Substitutions in a nanobody against a bacterial NifU domain

The target is a bacterial NIF system FeS cluster assembly NifU N-terminal domain-containing protein.

Target sequence: MQKNEYAENTDSLQKPKNMYRMNDPDGSAYIKGLCGDSMEMYLVIQDDFVKETSFFTDGCTVSIACGATVTMLAKGKRVMDVLRLSPADVLAVLPDLPEGNVHCAILAIMTLHKALADYLLSRQA

Starting nanobody, numbered sequentially along the chain: QVQLQESGGGLVQAGGSLRLSCAASGSIFDYYSMTWYRQAPGKQREWVATMIDDVFFMYASSVEGRFTLSRDNAKNTVYLQMNSLKPEDTAVYYCNLIQGGNSYWGQGTQVTVSS

Backbone model:
């Protein structure tokens, strides 16, 4: 696999429609990864299901792909099923992710789980 | 469950164009990814292009600028427009759909590009 294939070969790349910061989420999180890239996740949860998702990243095309994938996998799932999502699920969707970029999948999943934890803690009264 | 049918393959001269279709039927979610792979005789299957959700598209370097993905939501069909075809694009092209953590494959469609 070529180095940087995702980053350099996406000239026609459009931003995912859900790449934005959400103003009024039910759960949200921010993590700055080891490579310096950051990931933000935002969740709207209704009746124990993820109704809406968004993400934001200042990272490269691979980070954008991971964020788009993680939010796609989470949307429409019940909260407890989202907890089962792992970096392996992201890698199954993204073909031949370079080994040096696997941390992007990990970062996206960690951020999703942290956003879910934020929701779960906030609903306890 | 989900069934995929590729179509649009055929024989074309170098420099020509083809449009492949991957039509999905069954219980199709609003949110899925669709990937095209290709496999030439005696070679490993290689990634060609991926659509994540409905607007995020990625292409292998060997096809970027020549191939374009698009989607018809009303027909649950994803298209691969292949322009400026080369003999090295000759392969069986397969579509792969992933939704809800499950993977589905089509049967493939042959593309042959003559020099």
């Amino acid at each position: 696999m070529q180095k940087n294939e995702y980053a350099e070969n996406t000239d026609s790349l459009q931003k995912p429609k859900n790449m934005y910061r959400m103003n009024d989420p039910d759960g949200s999180a921010y993590i700055k990864g080891l490579c310096g890239d950051s990931m933000e996740m935002y969740l709207v949860i209704q009746d124990d299901f993820v109704k809406e998702t968004s993400f934001f990243t200042d990272g490269c095309t691979v980070s954008i792909a991971c964020g788009a994938t993680v939010t796609m996998l989470a949307k429409g799932k019940r909260v407890m099923d989202v907890l089962r999502l792992s970096p392996a699920d992201v890698l199954a969707v993204l073909p031949d992710l370079p080994e040096g970029n696997v941390h992007c999948a990990i970062l996206a999943i960690m951020t999703l789980h942290k956003a879910l934890a934020d929701y779960l803690l906030s609903r306890q009264a | 469950q989900v069934q995929l049918q590729e179509s649009g393959g055929g024989l074309v001269q170098a420099g020509g164009s083809l449009r492949l279709s991957c039509a999905a039927s069954g219980s199709i979610f609003d949110y899925y990814s669709m990937t095209w792979y290709r496999q030439a005789p005696g070679k490993q299957r290689e990634w060609v292009a991926t659509m994540i959700d409905d607007v995020f598209f990625m292409y292998a370097s060997s096809v970027e600028g020549r191939f374009t993905l698009s989607r018809d939501n009303a027909k649950n069909t994803v298209y691969l427009q292949m322009n400026s075809l080369k003999p090295e694009d000759t392969a069986v092209y397969y579509c792969n759909l992933i939704q809800g953590g499950n993977s589905y494959w089509g049967q493939g469609t042959q593309v042959t590009v003559s020099s």

All structures and binding changes described here are computed predictions, not experimental observations.

Q: The nanobody's Y31, in CDR1, rests against the target's K75. Is the Y31W candidate expected to keep, gain or lose binding?

A: It is predicted to keep it, so the starting design remains the running best. The pose shifts, and W31 lies against the target's N18, T71 and M72. The larger ring seems to trade one set of contacts for another.

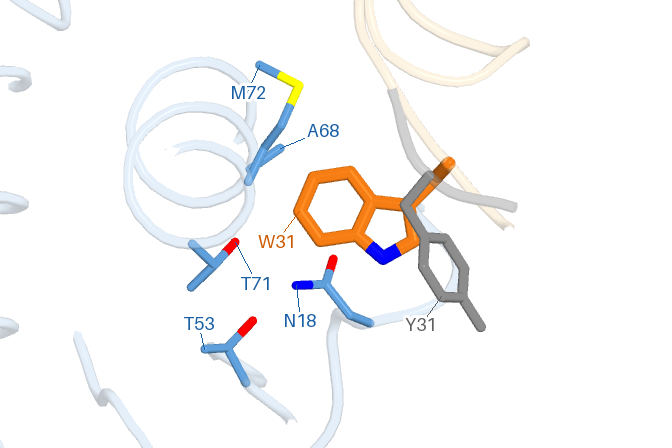
Y31W near the target's N18, T71 and M72, with the old binder laid onto the new pose; the old side chain is gray, the new one orange and target residues blue. Each close-up shows one of several predicted models, with close polar atoms joined by dashes; the text counts only contacts that most of the models share.

Q: Next door, Y32 only grazes the target's M72. What is the net effect of Y32R on binding?

A: No net effect is predicted, and the substitution is dropped. R32 packs against M72 and hydrogen-bonds to its backbone, but these contacts may only offset the cost of restraining a flexible, charged side chain.

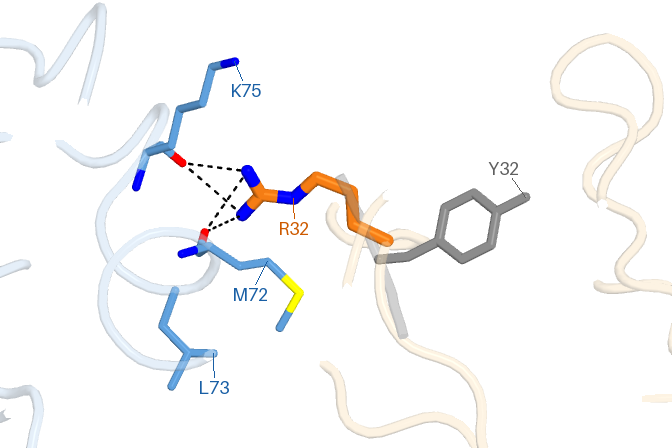
Y32R with the target's M72, L73 and K75.

Q: In CDR2, M58 lies against the target's Y6. Is the interaction likely to be reinforced by M58L?

A: No, it is likely left as is, and M58 stays. Leucine, similarly hydrophobic, still meets Y6. Elsewhere, the nanobody's I52 leaves the target's A68 and its D54 loses a salt bridge to the target's K17, which suggests that neither contact is essential.

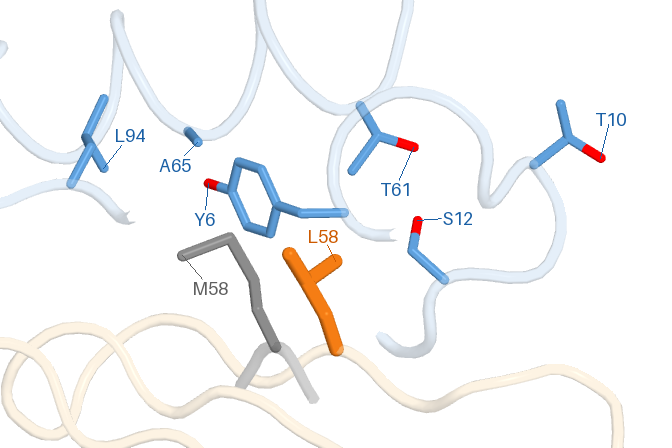
M58L with target residues including Y6, A65 and L94.

Q: S33 in CDR1 touches the target's M72. In CDR2, T50 has no steady partner and I52 sits on the target's A68. Claim: S33M/T50N/I52E is predicted to bind better than the running best. Agree or disagree?

A: Disagree; it is predicted to bind worse and is set aside. No reliable pose emerges. Placing glutamate against a nonpolar helix surface could be costly, but the three substitutions cannot be judged separately.

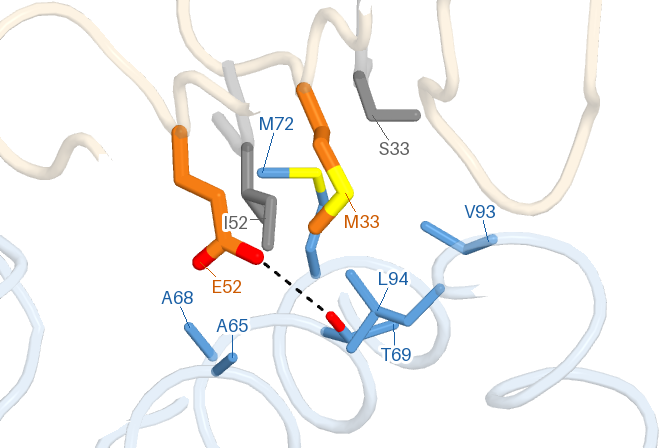
I52E and S33M with target residues including A68, M72 and V93.

Q: G100, in CDR3, just brushes the target's K77. Which better describes G100R: a stronger predicted binder than the running best, or a weaker one?

A: Neither; it is modelled as equivalent and is not kept. The pose shifts, yet R100 only skims the target's L73, G76 and K77. The long side chain apparently finds nothing to hold.

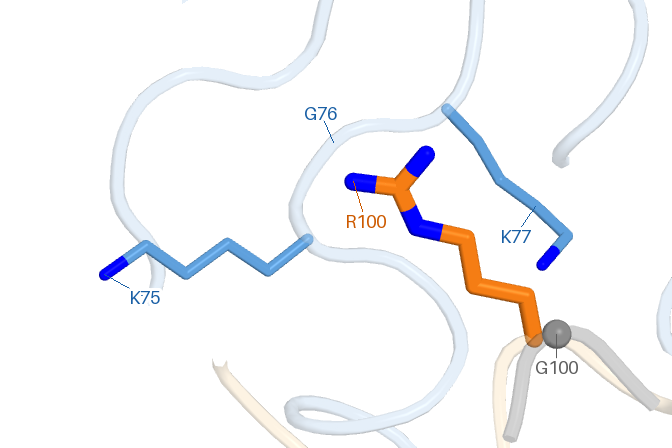
G100R with the target's K75, G76 and K77.

Q: Y59, in CDR2, lightly touches the target's E5 and N9. Tell me plainly whether Y59F helps or harms predicted binding.

A: Neither, really, so Y59 stays. F59 makes only a glancing contact with the target's D96. The tyrosine hydroxyl seems to contribute little.

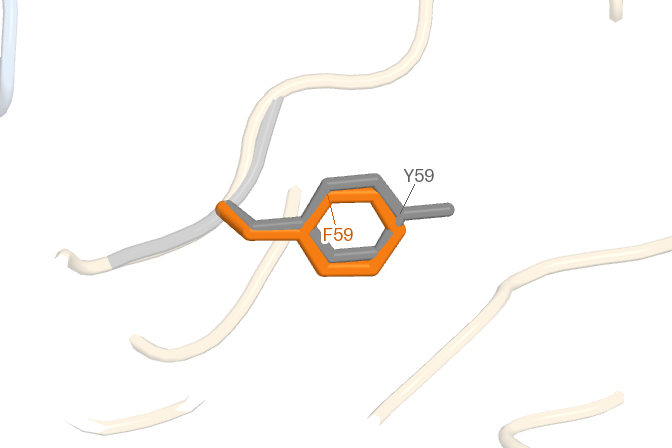
Y59F, with the old binder laid onto the new pose and no target residue close enough to be drawn.

Q: The nanobody's Y31 still rests on the target's K75. Would Y31M be expected to keep, gain or lose binding?

A: It is likely to keep it, and the running best is unchanged. M31 packs against the target's M72, while the nanobody's I52 loses its contact with the target's A68. One hydrophobic contact may simply replace another.

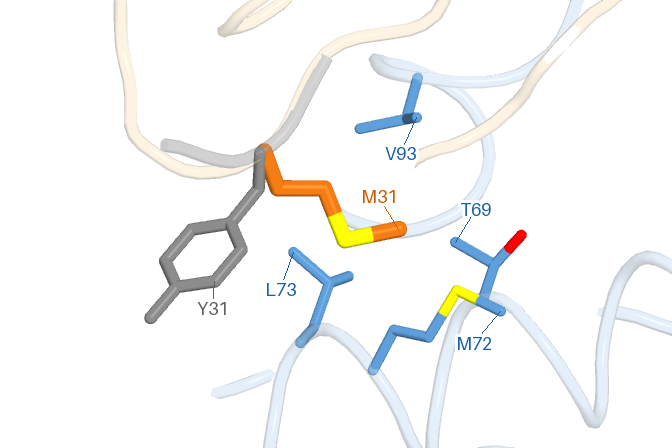
Y31M near the target's T69, M72, L73 and V93, with the old binder laid onto the new pose.

Q: F57, in CDR2, has no lasting contact with the target. What is the net effect of F57I?

A: None is predicted, and F57 is retained. Isoleucine finds no steady partner either, so the exchange probably matters little to the interface.

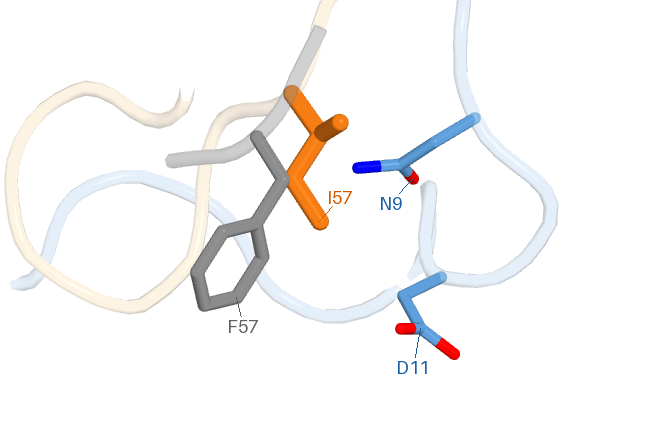
F57I with the target's N9 and D11.

Q: F56, in CDR2, nestles between the target's loop residue P16 and its helix residues T61, I64 and A65. Is the interaction likely to be reinforced by F56E?

A: No, it is likely undermined, and the candidate is rejected. It cannot be placed on the target with confidence. A carboxylate in this largely nonpolar hollow would presumably shed water without finding a compensating charge.

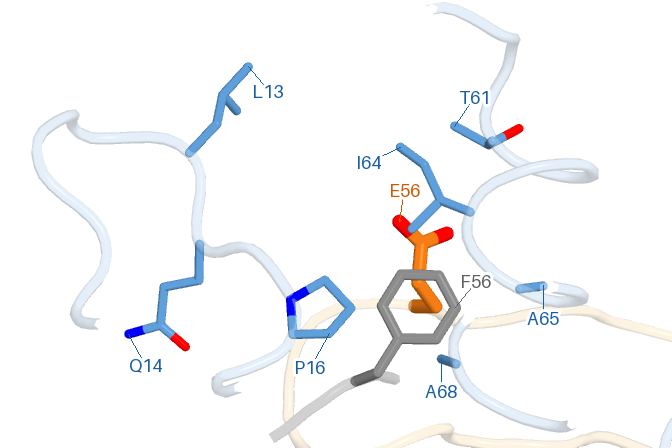
F56E with target residues including P16, T61, I64 and A65.

Q: The nanobody's T50 makes no steady target contact. Claim: T50D is a better predicted binder than the running best. Agree or disagree?

A: Disagree; it comes out about equal and is not adopted. Its pose is uncertain, so there are no contacts to explain the result and little basis for calling aspartate harmless here.

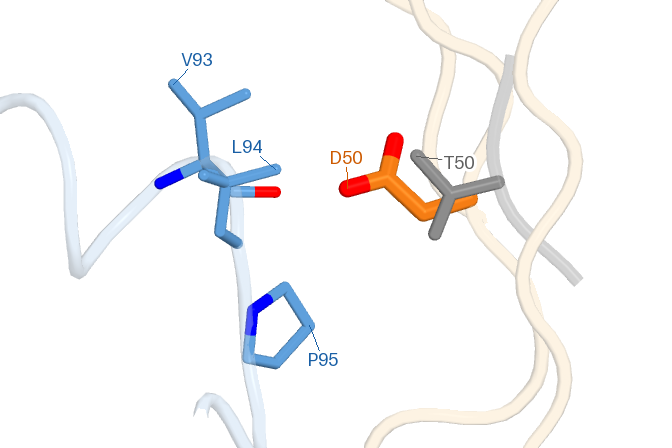
T50D with the target's V93, L94 and P95.

Q: The nanobody's Y59 grazes the target's E5 and N9. Is Y59E a stronger predicted binder than the running best, or a weaker one?

A: Neither; it is computed to bind equivalently, and Y59 remains. E59 grazes the same pair, while the nanobody's framework residue S61 gains packing and a hydrogen bond with the target's E5. Position 59 is probably exposed enough to tolerate a charge.

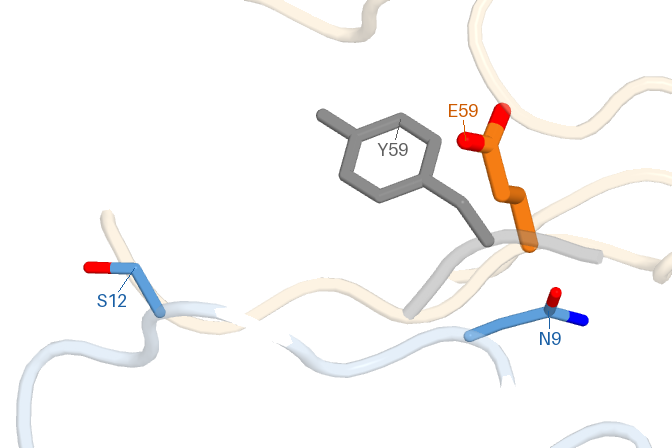
Y59E with the target's N9 and S12.

Q: The nanobody's F56 fills the space among the target's P16, T61, I64 and A65. Does F56T help or harm predicted binding?

A: Neither, really, and F56 stays. T56 only brushes the target's L13, P16, A65 and A68. Since a small neutral residue is tolerated, the predicted loss with glutamate more likely reflects its charge than the missing ring.

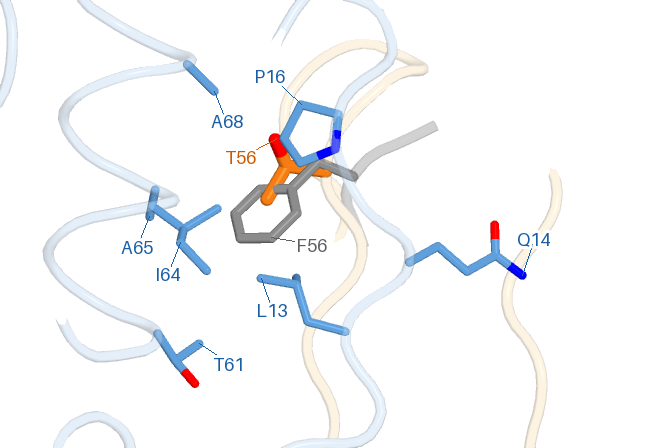
F56T with target residues including L13, P16, A65 and A68.

Q: On the nanobody, Y32 grazes the target's M72, F57 has no steady partner, and Y59 grazes the target's E5 and N9. Should Y32N/F57I/Y59L keep, gain or lose binding?

A: It is expected to keep it, and none of the three is carried forward. In a shifted pose, N32 skims the target's V93, I57 forms a backbone-to-backbone hydrogen bond with its Q14, and L59 packs on its S12 and bonds through the backbone to its N9.

The nanobody's S33, T50 and M58 also find new partners in the target's V93, P95 and T61, respectively. However, the S33 contact with M72, the I52 contact with A68 and the D54 salt bridge to K17 disappear, so gains and losses plausibly cancel.

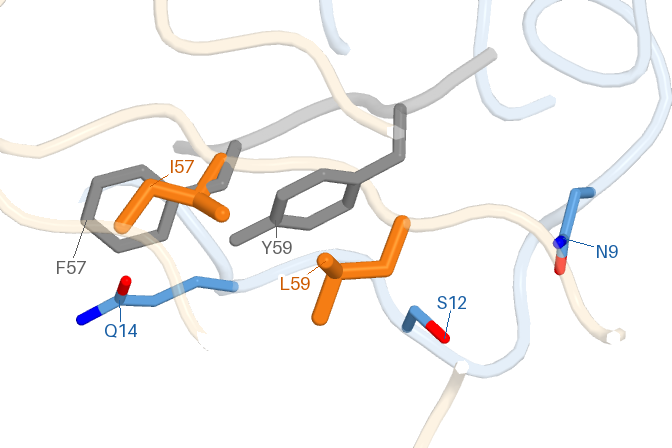
Y59L and F57I with the target's N9, S12 and Q14.

Q: The nanobody's Y31 leans on the target's K75. What is the net effect on binding of Y31S?

A: A net gain is predicted, and this candidate becomes the running best. S31 makes only faint contact with the target's M72 and K75, but the nanobody's D53 now packs on M72 and its F56 reaches the target's A68. The packing of S33 on M72 and the D54 salt bridge are lost.

Tryptophan and methionine brought no predicted gain here, so removing bulk may be what lets CDR2 settle against the helix.

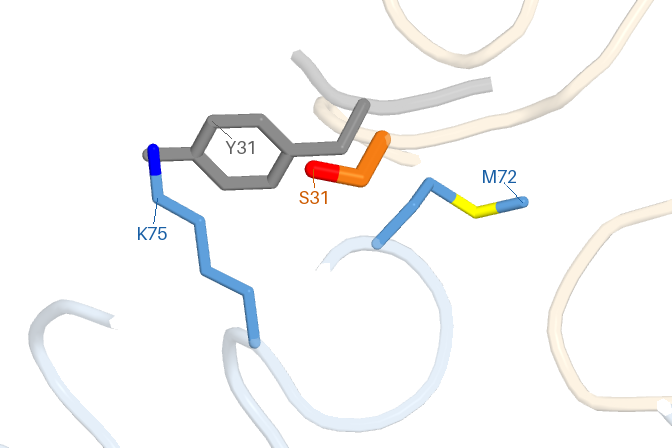
Y31S with the target's M72 and K75.

Q: In the running best, V55 in CDR2 skims the target's loop from Q14 to N18. F56 packs against the target's Q14, P16, I64, A65 and A68, and G100 brushes its K77. Is the interaction likely to be reinforced by V55F/F56E/G100D?

A: No, it is predicted to be severely undermined, and the candidate is discarded. No dependable pose is found. F56E was unfavorable alone in the starting design and is a likely contributor, though the other two substitutions may add to the loss.

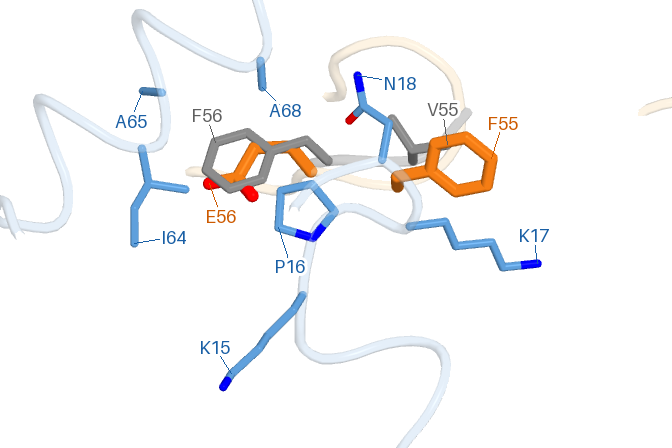
F56E and V55F with target residues including P16, K17, I64 and A65.

Q: The nanobody's S33 now only grazes the target's M72 and V93, V55 skims the loop from Q14 to N18, and M58 rests on the target's A65. Claim: S33A/V55N/M58F is a better predicted binder than the running best. Agree or disagree?

A: Agree; it is predicted to bind better, and all three join Y31S in the running best. A33 packs against the target's M72, and F58 against its Y6 and L94. N55 lies on the target's P16 and hydrogen-bonds to N18 and the backbone of K17.

The nanobody's Y59 and S61 gain backbone-to-backbone hydrogen bonds with the target's A7 and E5, respectively. Its framework residue E64 also meets A7, while its F56 leaves A68. An amide suits the polar loop and a ring suits the nonpolar patch, but no single substitution can be credited.

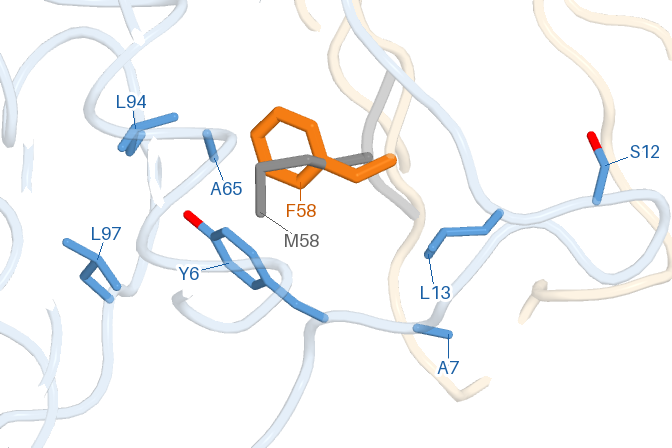
M58F with target residues including Y6, A7, A65 and L94.

Q: The nanobody's new F58 sits against the target's Y6 and L94. Is F58Y a stronger predicted binder than the running best, or a weaker one?

A: Neither; it is modelled as equivalent, so F58 stays. Y58 keeps both partners, suggesting there is room for a hydroxyl. The nanobody's Y59, S61 and E64 lose their newly gained contacts with the target's A7 and E5, at no evident cost.

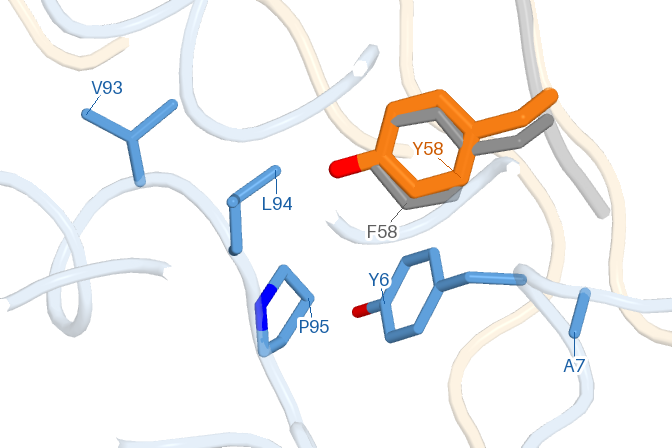
F58Y with target residues including Y6, A7 and L94.

Q: In CDR2, D53 rests on the target's M72 and Y59 shares a backbone hydrogen bond with its A7. In CDR3, I98 packs against the target's V93. Tell me plainly whether D53S/Y59N/I98M helps or harms predicted binding.

A: Neither, really, and the running best stands. S53 has no steady partner, N59 keeps the backbone bond, and M98 covers the target's A92 as well as V93. The nanobody's framework residues E46 and W47 gain hydrogen bonds to the target's N4, and its F56 meets K15, but its N55 loses its hold on P16, K17 and N18. These changes seem to balance.

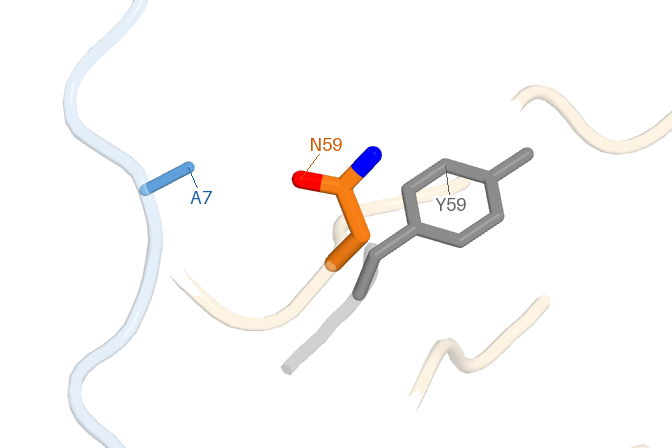
Y59N with the target's A7.

Q: The nanobody's G100 now has no steady target contact. Is G100N expected to keep, gain or lose binding?

A: It is likely to gain binding, and it becomes the running best. N100 has no steady partner either, so the contacts do not explain the gain.

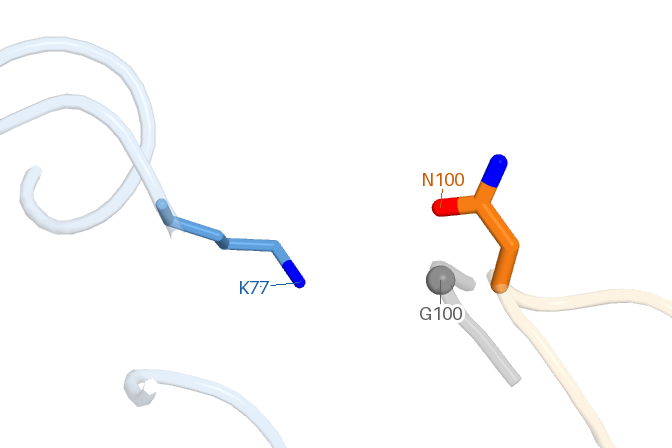
G100N with the target's K77.

The overall best design is Y31S/S33A/V55N/M58F/G100N. It is predicted to bind far better than the starting nanobody, with moderate confidence in the modelled interface.

Final sequence: QVQLQESGGGLVQAGGSLRLSCAASGSIFDSYAMTWYRQAPGKQREWVATMIDDNFFFYASSVEGRFTLSRDNAKNTVYLQMNSLKPEDTAVYYCNLIQNGNSYWGQGTQVTVSS

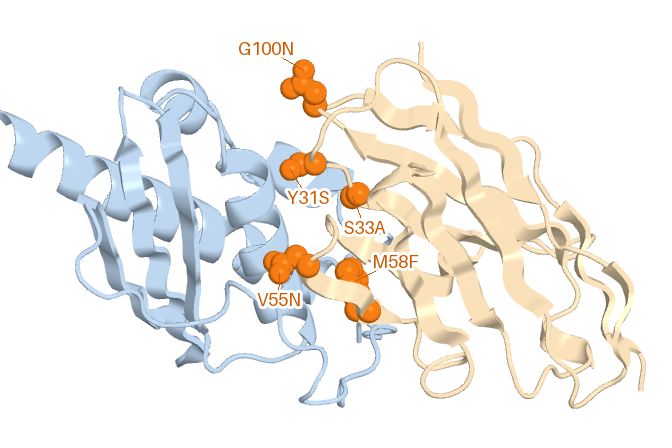
The whole final complex, with the target pale blue, the nanobody pale orange and the side chains that differ from the start as orange spheres.

The predictions favor an interface carried mainly by CDR2, with nonpolar side chains against the target's helical face. The nanobody's I52 covers the target's A65, A68, T69 and M72, with its D53 also on M72. F56 lies among the target's P16, T61, I64 and A65, and F58 against its Y6, A65 and L94. Around them, the nanobody's T35, Y37, W47 and T50 enclose the target's P95, and its I98 meets V93.

At the edges, the modelled design uses asparagine at nanobody position 55 to hydrogen-bond to the target's K17 and N18. Positions 59 and 61 pair with the target's A7 and E5 through the backbone, and the side chain at 59 seems to matter little. The predictions also favor a small serine at 31, either phenylalanine or tyrosine at 58, and asparagine at 100, the last for unclear reasons. They argue most clearly against glutamate at 56, where a neutral side chain is preferred, and more tentatively against a negative charge at 52.